Our target is a toxin of the VapC family, from a type II toxin-antitoxin system in a Bacillota bacterium. The site is a mostly helical surface where aromatic and aliphatic side chains lie among charged ones, and the binder is a nanobody, numbered sequentially along its chain.

The target sequence, possibly one domain of the protein: MVAVKVIDANIILRFLTNDLPEQANQAASLLQKLEEGMERAWLPDLFLTDIIWVLEGYYQQPRTQIREWITTILSLPGLEFSNKEIALTALDLYVENKIDWSDAFTASQMLAGGIKEIISFDQHFDRVKGVTRIEP

The starting nanobody: QVQLQESGGGLVQAGGSLRLSCAASGSISRINIMGWYRQAPGKQRELLASIFDDGFTIYADSVKDRFTISRDNAKNTVYLQINSLKPEDTAVYYCNSFQIDYSSSYGTYWGQGTQVTVSS

Predicted structure:
């Protein structure tokens, strides 16, 4: 069995943005190994959040493009993530309900875990069916 | 609150050099991408160079042979060495910081700018 390694957010960013083709090609080689099952890489939840925010805030990418890219990354067999289905649902909330990523991910975790109530001042949670917002 | 303080601008003859500095203070961040932009009169602000936390750098094609961005993490300061200056480099130069903090948010911050004037 191939040992699991952590993949840094910057590796994925270099691949997705192609700012420097040589580094993008190096990242692409690693991702090809993940696709083929030759490597195993764990992407922490925090690093996924960092990737999305850099793409949104620094690279000014639309949420639909971000969803497309992240969905492709999460489809790689050798890429491990805490719960890919929760992330995919969160991407849909992020795009369709227009709530920020951290709230979308939290809401997806709530739905998957059957947790229906959140204590929050952020009215954006009112946009999520199945989640009830309570102010303290 | 993040504050950016630029220095090092001024008047220089064509062919000369300047070293711009931008000291960042304020909130602790998990990710900090710093960069330099410029804006000449009547033109849009343009990216010149950025430097990521891991040392990765991006340069605009127009300046990649003459400008060098660097960073001193201990001083939380970014530098832009600008060499072989031409009159068309005359502009206000701005420091920029994109930051992700520990409170699950991000922000983009700008300095007030420093004037670089290149005489022929």
């Amino acid at each position: 069995m191939v040992a699991v390694k952590v993949i840094d957010a910057n590796i994925i960013l270099r691949f997705l943005t192609n700012d420097l083709p040589e580094q993008a090609n190096q990242a692409a080689s690693l991702l090809q190994k993940l696709e083929e099952g030759m490597e195993r890489a764990w992407l922490p939840d925090l690093f996924l959040t960092d990737i999305i925010w850099v793409l949104e805030g620094y690279y000014q990418q639309p949420r639909t493009q971000i969803r497309e890219w992240i969905t492709t990354i999460l489809s790689l067999p050798g890429l491990e993530f805490s719960n890919k289905e929760i992330a995919l649902t969160a991407l849909d909330l992020y795009v369709e309900n227009k709530i920020d990523w951290s709230d979308a991910f939290t809401a997806s975790q709530m739905l998957a875990g059957g947790i229906k109530e959140i204590i929050s001042f952020d009215q954006h949670f009112d946009r999520v069916k199945g989640v009830t917002r309570i102010e303290p | 609150q993040v504050q950016l303080q630029e220095s090092g601008g001024g008047l220089v003859q064509a062919g000369g050099s300047l070293r711009l500095s931008c000291a960042a203070s304020g909130s602790i961040s998990r990710i900090n991408i710093m960069g330099w932009y410029r804006q000449a009169p009547g033109k849009q602000r343009e990216l010149l160079a950025s430097i990521f936390d891991d040392g990765f750098t991006i340069y605009a094609d127009s300046v990649k042979d003459r400008f060098t961005i660097s960073r001193d993490n201990a001083k939380n300061t970014v530098y832009l060495q600008i060499n072989s200056l031409k009159p068309e480099d005359t502009a206000v130069y701005y420091c920029n910081s994109f930051q992700i903090d520990y409170s699950s948010s991000y922000g983009t911050y700008w300095g007030q700018g420093t004037q670089v004037t290149v005489s022929s």

Every structure and outcome here is a model's prediction, and none has been checked in the laboratory. Each step makes one or two swaps in the template, the best design so far.

We begin with I31Y in CDR1, which is predicted to improve binding. The isoleucine only rests against the target's D50. Tyrosine reaches the target's N10 and V54 and hydrogen-bonds to N10, so a ring with a polar tip seems to suit this mixed patch. This becomes the template.

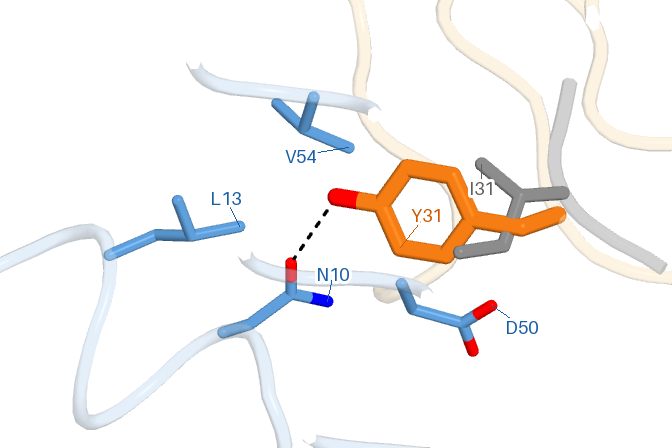
I31Y near the target's N10, D50 and V54, with the old side chain gray, the new one orange and target residues blue. These views use one predicted model apiece and draw its polar contacts as dashes; some don't hold up in repeat predictions, and the text doesn't count them.

Next come F52Y in CDR2 and S104Y in CDR3, a pair disfavored by the calculation. Position 52 trades packing on the target's R14 for a hydrogen bond to its Y59. Position 104, previously just grazing the surface, settles on the target's L46 and W53. The lost R14 contact may matter, but we cannot separate the swaps, and neither is kept.

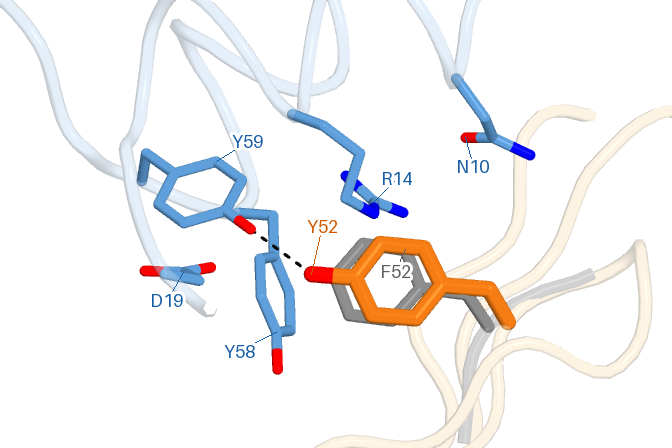
F52Y beside the target's R14, Y58 and Y59.

With F56L in CDR2 and F98G in CDR3, the nanobody is expected to be a far weaker binder. The model can no longer place it reliably. In the template, F56 lies on the target's R14, L20 and Q23, and F98 covers its V54, G57 and Y58. Glycine removes that cover entirely, a plausible cause, though the leucine may contribute.

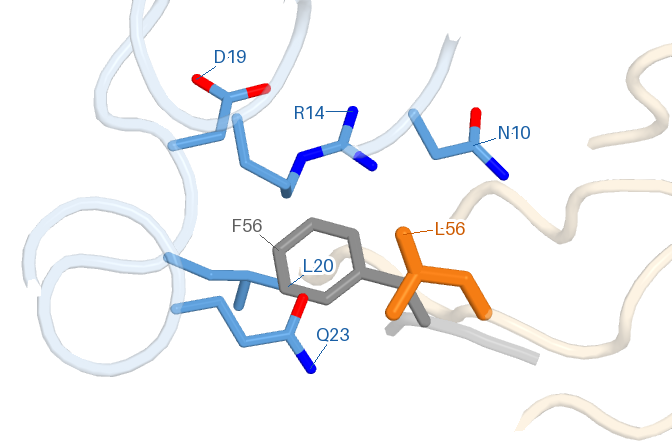
F56L with the target's R14, D19, L20 and Q23.

S105N, in CDR3, leaves the score about level. Serine hardly reaches the target's W53, whereas asparagine lies against it and hydrogen-bonds to the target's D100. These additions bring no clear benefit, so serine stays.

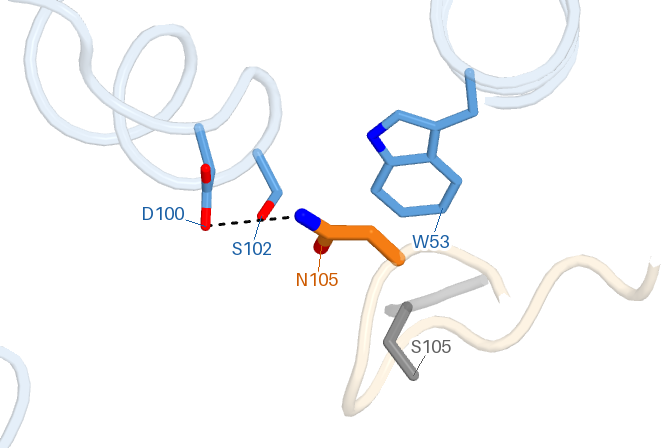
S105N next to the target's W53 and D100.

Now take F52W, which the calculation favors. Phenylalanine touches the target's R14, and tryptophan keeps that contact while spreading onto V54, Y58 and Y59. The binder's S50 loses its hydrogen bond to the target's Y58, but the broader ring apparently more than compensates. We carry W52 forward.

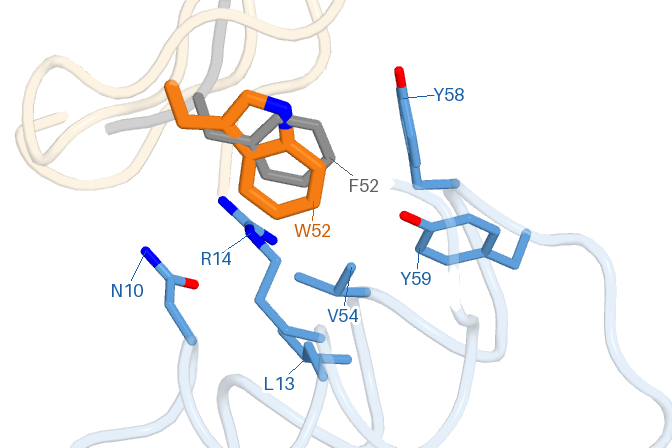
F52W among the target's R14, V54, Y58 and Y59.

Combining F56E with S105K gives a design that is superior by the score. The binder's F56 by now touches only the target's Q23, while glutamate hydrogen-bonds to it and also contacts L20. Lysine keeps the serine's current contact with the target's W53 and adds salt bridges to the target's E56 and D100, despite the like charge of R63 nearby. Either swap could be responsible, and both enter the template.

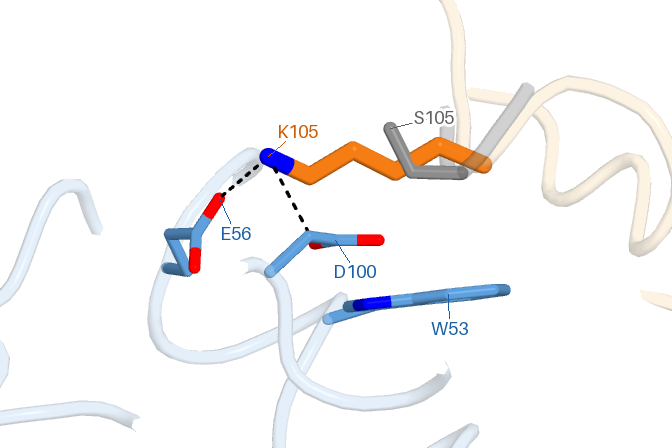
S105K with the target's W53, E56 and D100.

Y31I together with K105D is predicted to impair binding. Isoleucine retains only the target's D50, giving up N10 and V54. Aspartate forfeits both salt bridges and brings negative charge toward an acidic patch. Elsewhere, the binder's D53 loses a hydrogen bond to the target's N10, and the binder's Y102 lets go of the target's T49 and D50. The template stands.

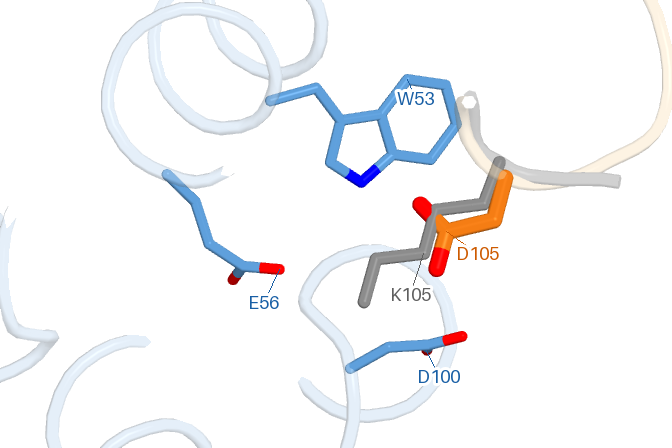
K105D near the target's W53, E56 and D100.

The pairing of I100L in CDR3 with K105Y is inferior by the score. Leucine sits on the target's D50 and W53 just as isoleucine does. Tyrosine only brushes W53 and cannot form salt bridges, and the same contacts of the binder's D53 and Y102 disappear. Losing the charge is the more visible explanation, though it is not isolated. We keep neither swap.

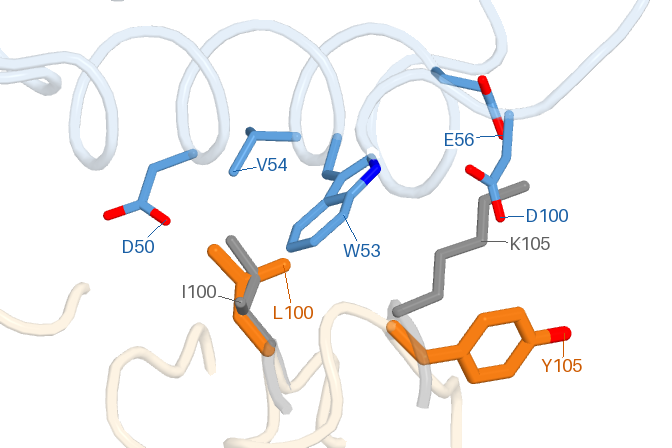
K105Y and I100L with the target's D50, W53, E56 and D100.

Y31E plus F98Y is strongly disfavored by the calculation. No dependable pose emerges, so we can only reason from the template. Glutamate would replace a ring with negative charge beside the target's D50. The added hydroxyl at 98 might fit poorly against the target's V54, G57 and Y58. Either could be the trouble.

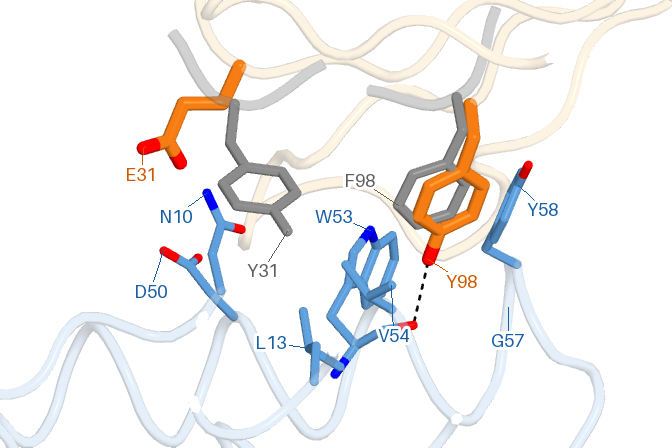
F98Y and Y31E with the target's N10, D50, V54, G57 and Y58.

Making Y31I alone yields what is expected to be a weaker binder. The contacts with the target's N10 and V54 go, and D50 is scarcely touched. The binder's D53 and Y102 again lose contacts, suggesting that the tyrosine also helps seat other loops. Y31 stays.

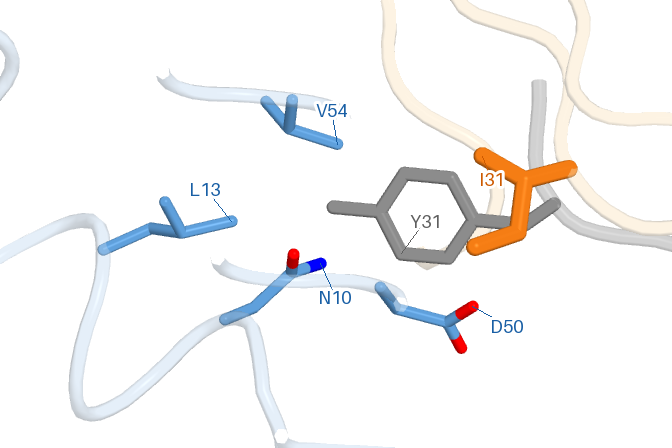
Y31I beside the target's N10, D50 and V54.

For E56D with F98P, the prediction is severely impaired binding. Again the model finds no trustworthy arrangement. The shorter aspartate might fall short of the target's Q23, while proline removes the aromatic ring over the target's V54, G57 and Y58 and constrains the backbone. We cannot apportion the loss, and both are dropped.

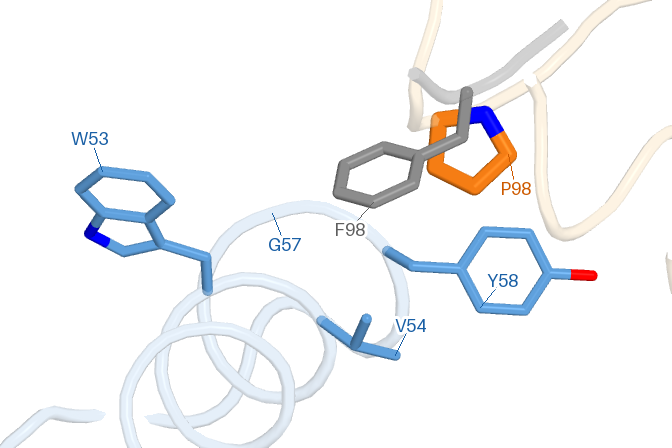
F98P laid onto the earlier design's pose, with the target's V54, G57 and Y58.

K105R makes little difference to the calculation. Arginine preserves the packing on the target's W53 and the salt bridge to its D100, but not the bridge to its E56. That second bridge therefore looks dispensable, at least with arginine. Lysine remains in the template.

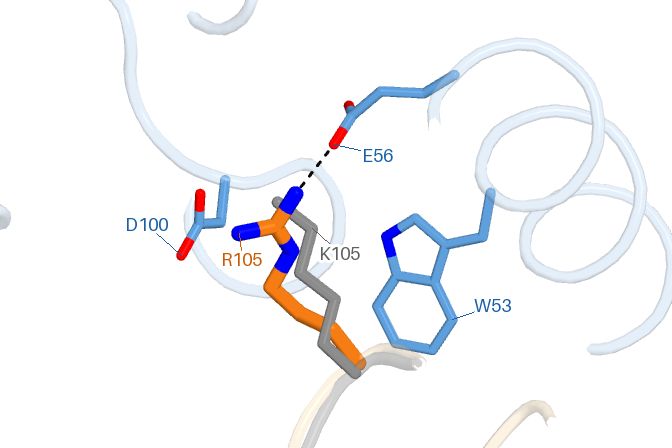
K105R with the target's W53, E56 and D100.

I58L in CDR2 and T108P in CDR3 together are far inferior by the score. Leucine touches the target's D19 and L20 as isoleucine does, and neither residue at 108 holds a lasting contact, so local contacts do not explain the drop. Proline may reshape CDR3, which gains contacts with the target's W53 and V54. Meanwhile the binder's Y31 and W52 both leave V54, and Y31 loses its hydrogen bond to the target's N10. The template is unchanged.

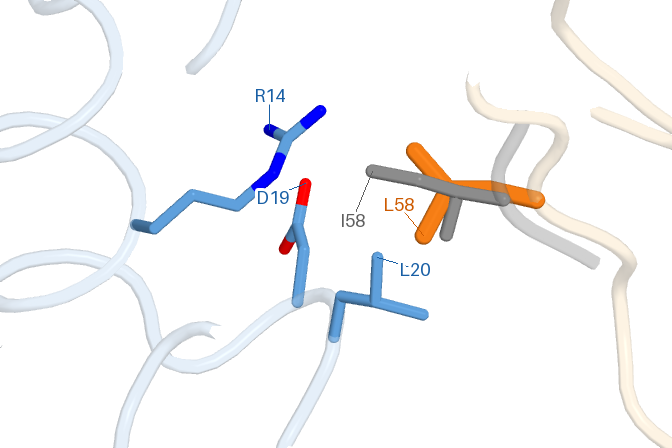
I58L near the target's R14, D19 and L20.

When Y31I is joined by Y106D in CDR3, we expect a much weaker binder. Position 31 again retreats to the target's D50. The binder's Y106 lies across the target's W53, E56 and G57 and hydrogen-bonds to that glutamate. Aspartate holds none of these, and the binder's K105 also loses the target's W53 and E56. Since Y31I alone costs less, Y106D probably adds damage of its own. Both tyrosines stay.

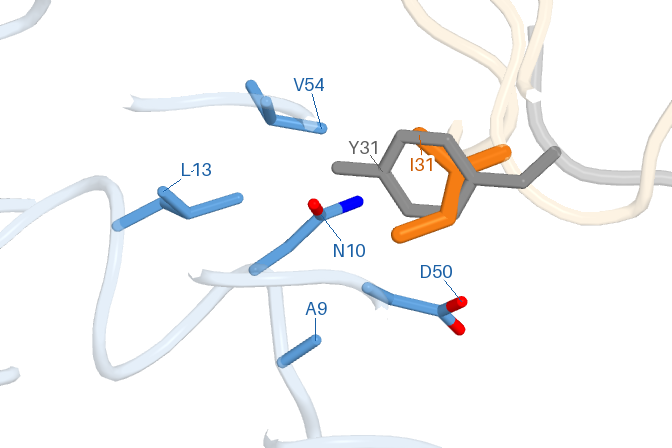
Y31I among the target's N10, L13, D50 and V54.

W52L with K105D is heavily disfavored. Leucine merely skims the target's R14 and L20, abandoning the tryptophan's broad footprint. Aspartate still touches the target's W53 but faces the like charge of its D100. The binder's Y31 and D53 also lose their hydrogen bonds to the target's N10. Lost packing and repulsion may both contribute, and neither swap is retained.

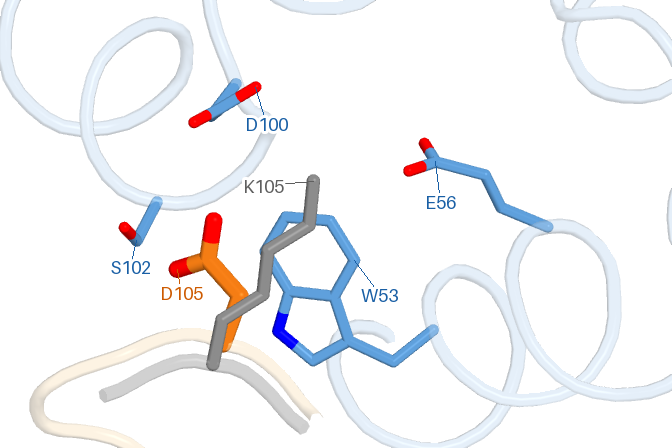
K105D beside the target's W53, E56 and D100.

The best design overall carries I31Y, F52W, F56E and S105K. It has a confidently modelled interface and is predicted to bind far better than the starting nanobody.

Its sequence: QVQLQESGGGLVQAGGSLRLSCAASGSISRYNIMGWYRQAPGKQRELLASIWDDGETIYADSVKDRFTISRDNAKNTVYLQINSLKPEDTAVYYCNSFQIDYSSKYGTYWGQGTQVTVSS

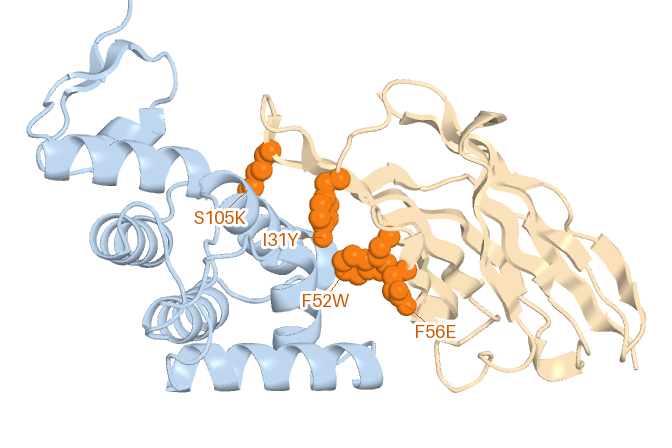
The final complex, target pale blue and binder pale orange, with side chains that differ from the start as orange spheres.

So what does this target want? The predictions most clearly favor two large aromatics on the binder: tyrosine at 31, bonding to the target's N10 and covering V54, and tryptophan at 52, spanning the target's R14, V54, Y58 and Y59. They also support keeping the binder's F98 over the target's V54, G57 and Y58, and its Y106 against the target's W53 and E56, though these were changed only in pairs. At binder position 105 they favor lysine or arginine facing the target's D100, accompanied by glutamate at 56 reaching the target's Q23.

On the same computed evidence, avoid shrinking those aromatics or placing acids at binder positions 31, 105 and 106, near the target's own carboxylates. Be wary of proline in CDR3, and remember that an extra modelled contact does not by itself make a better design.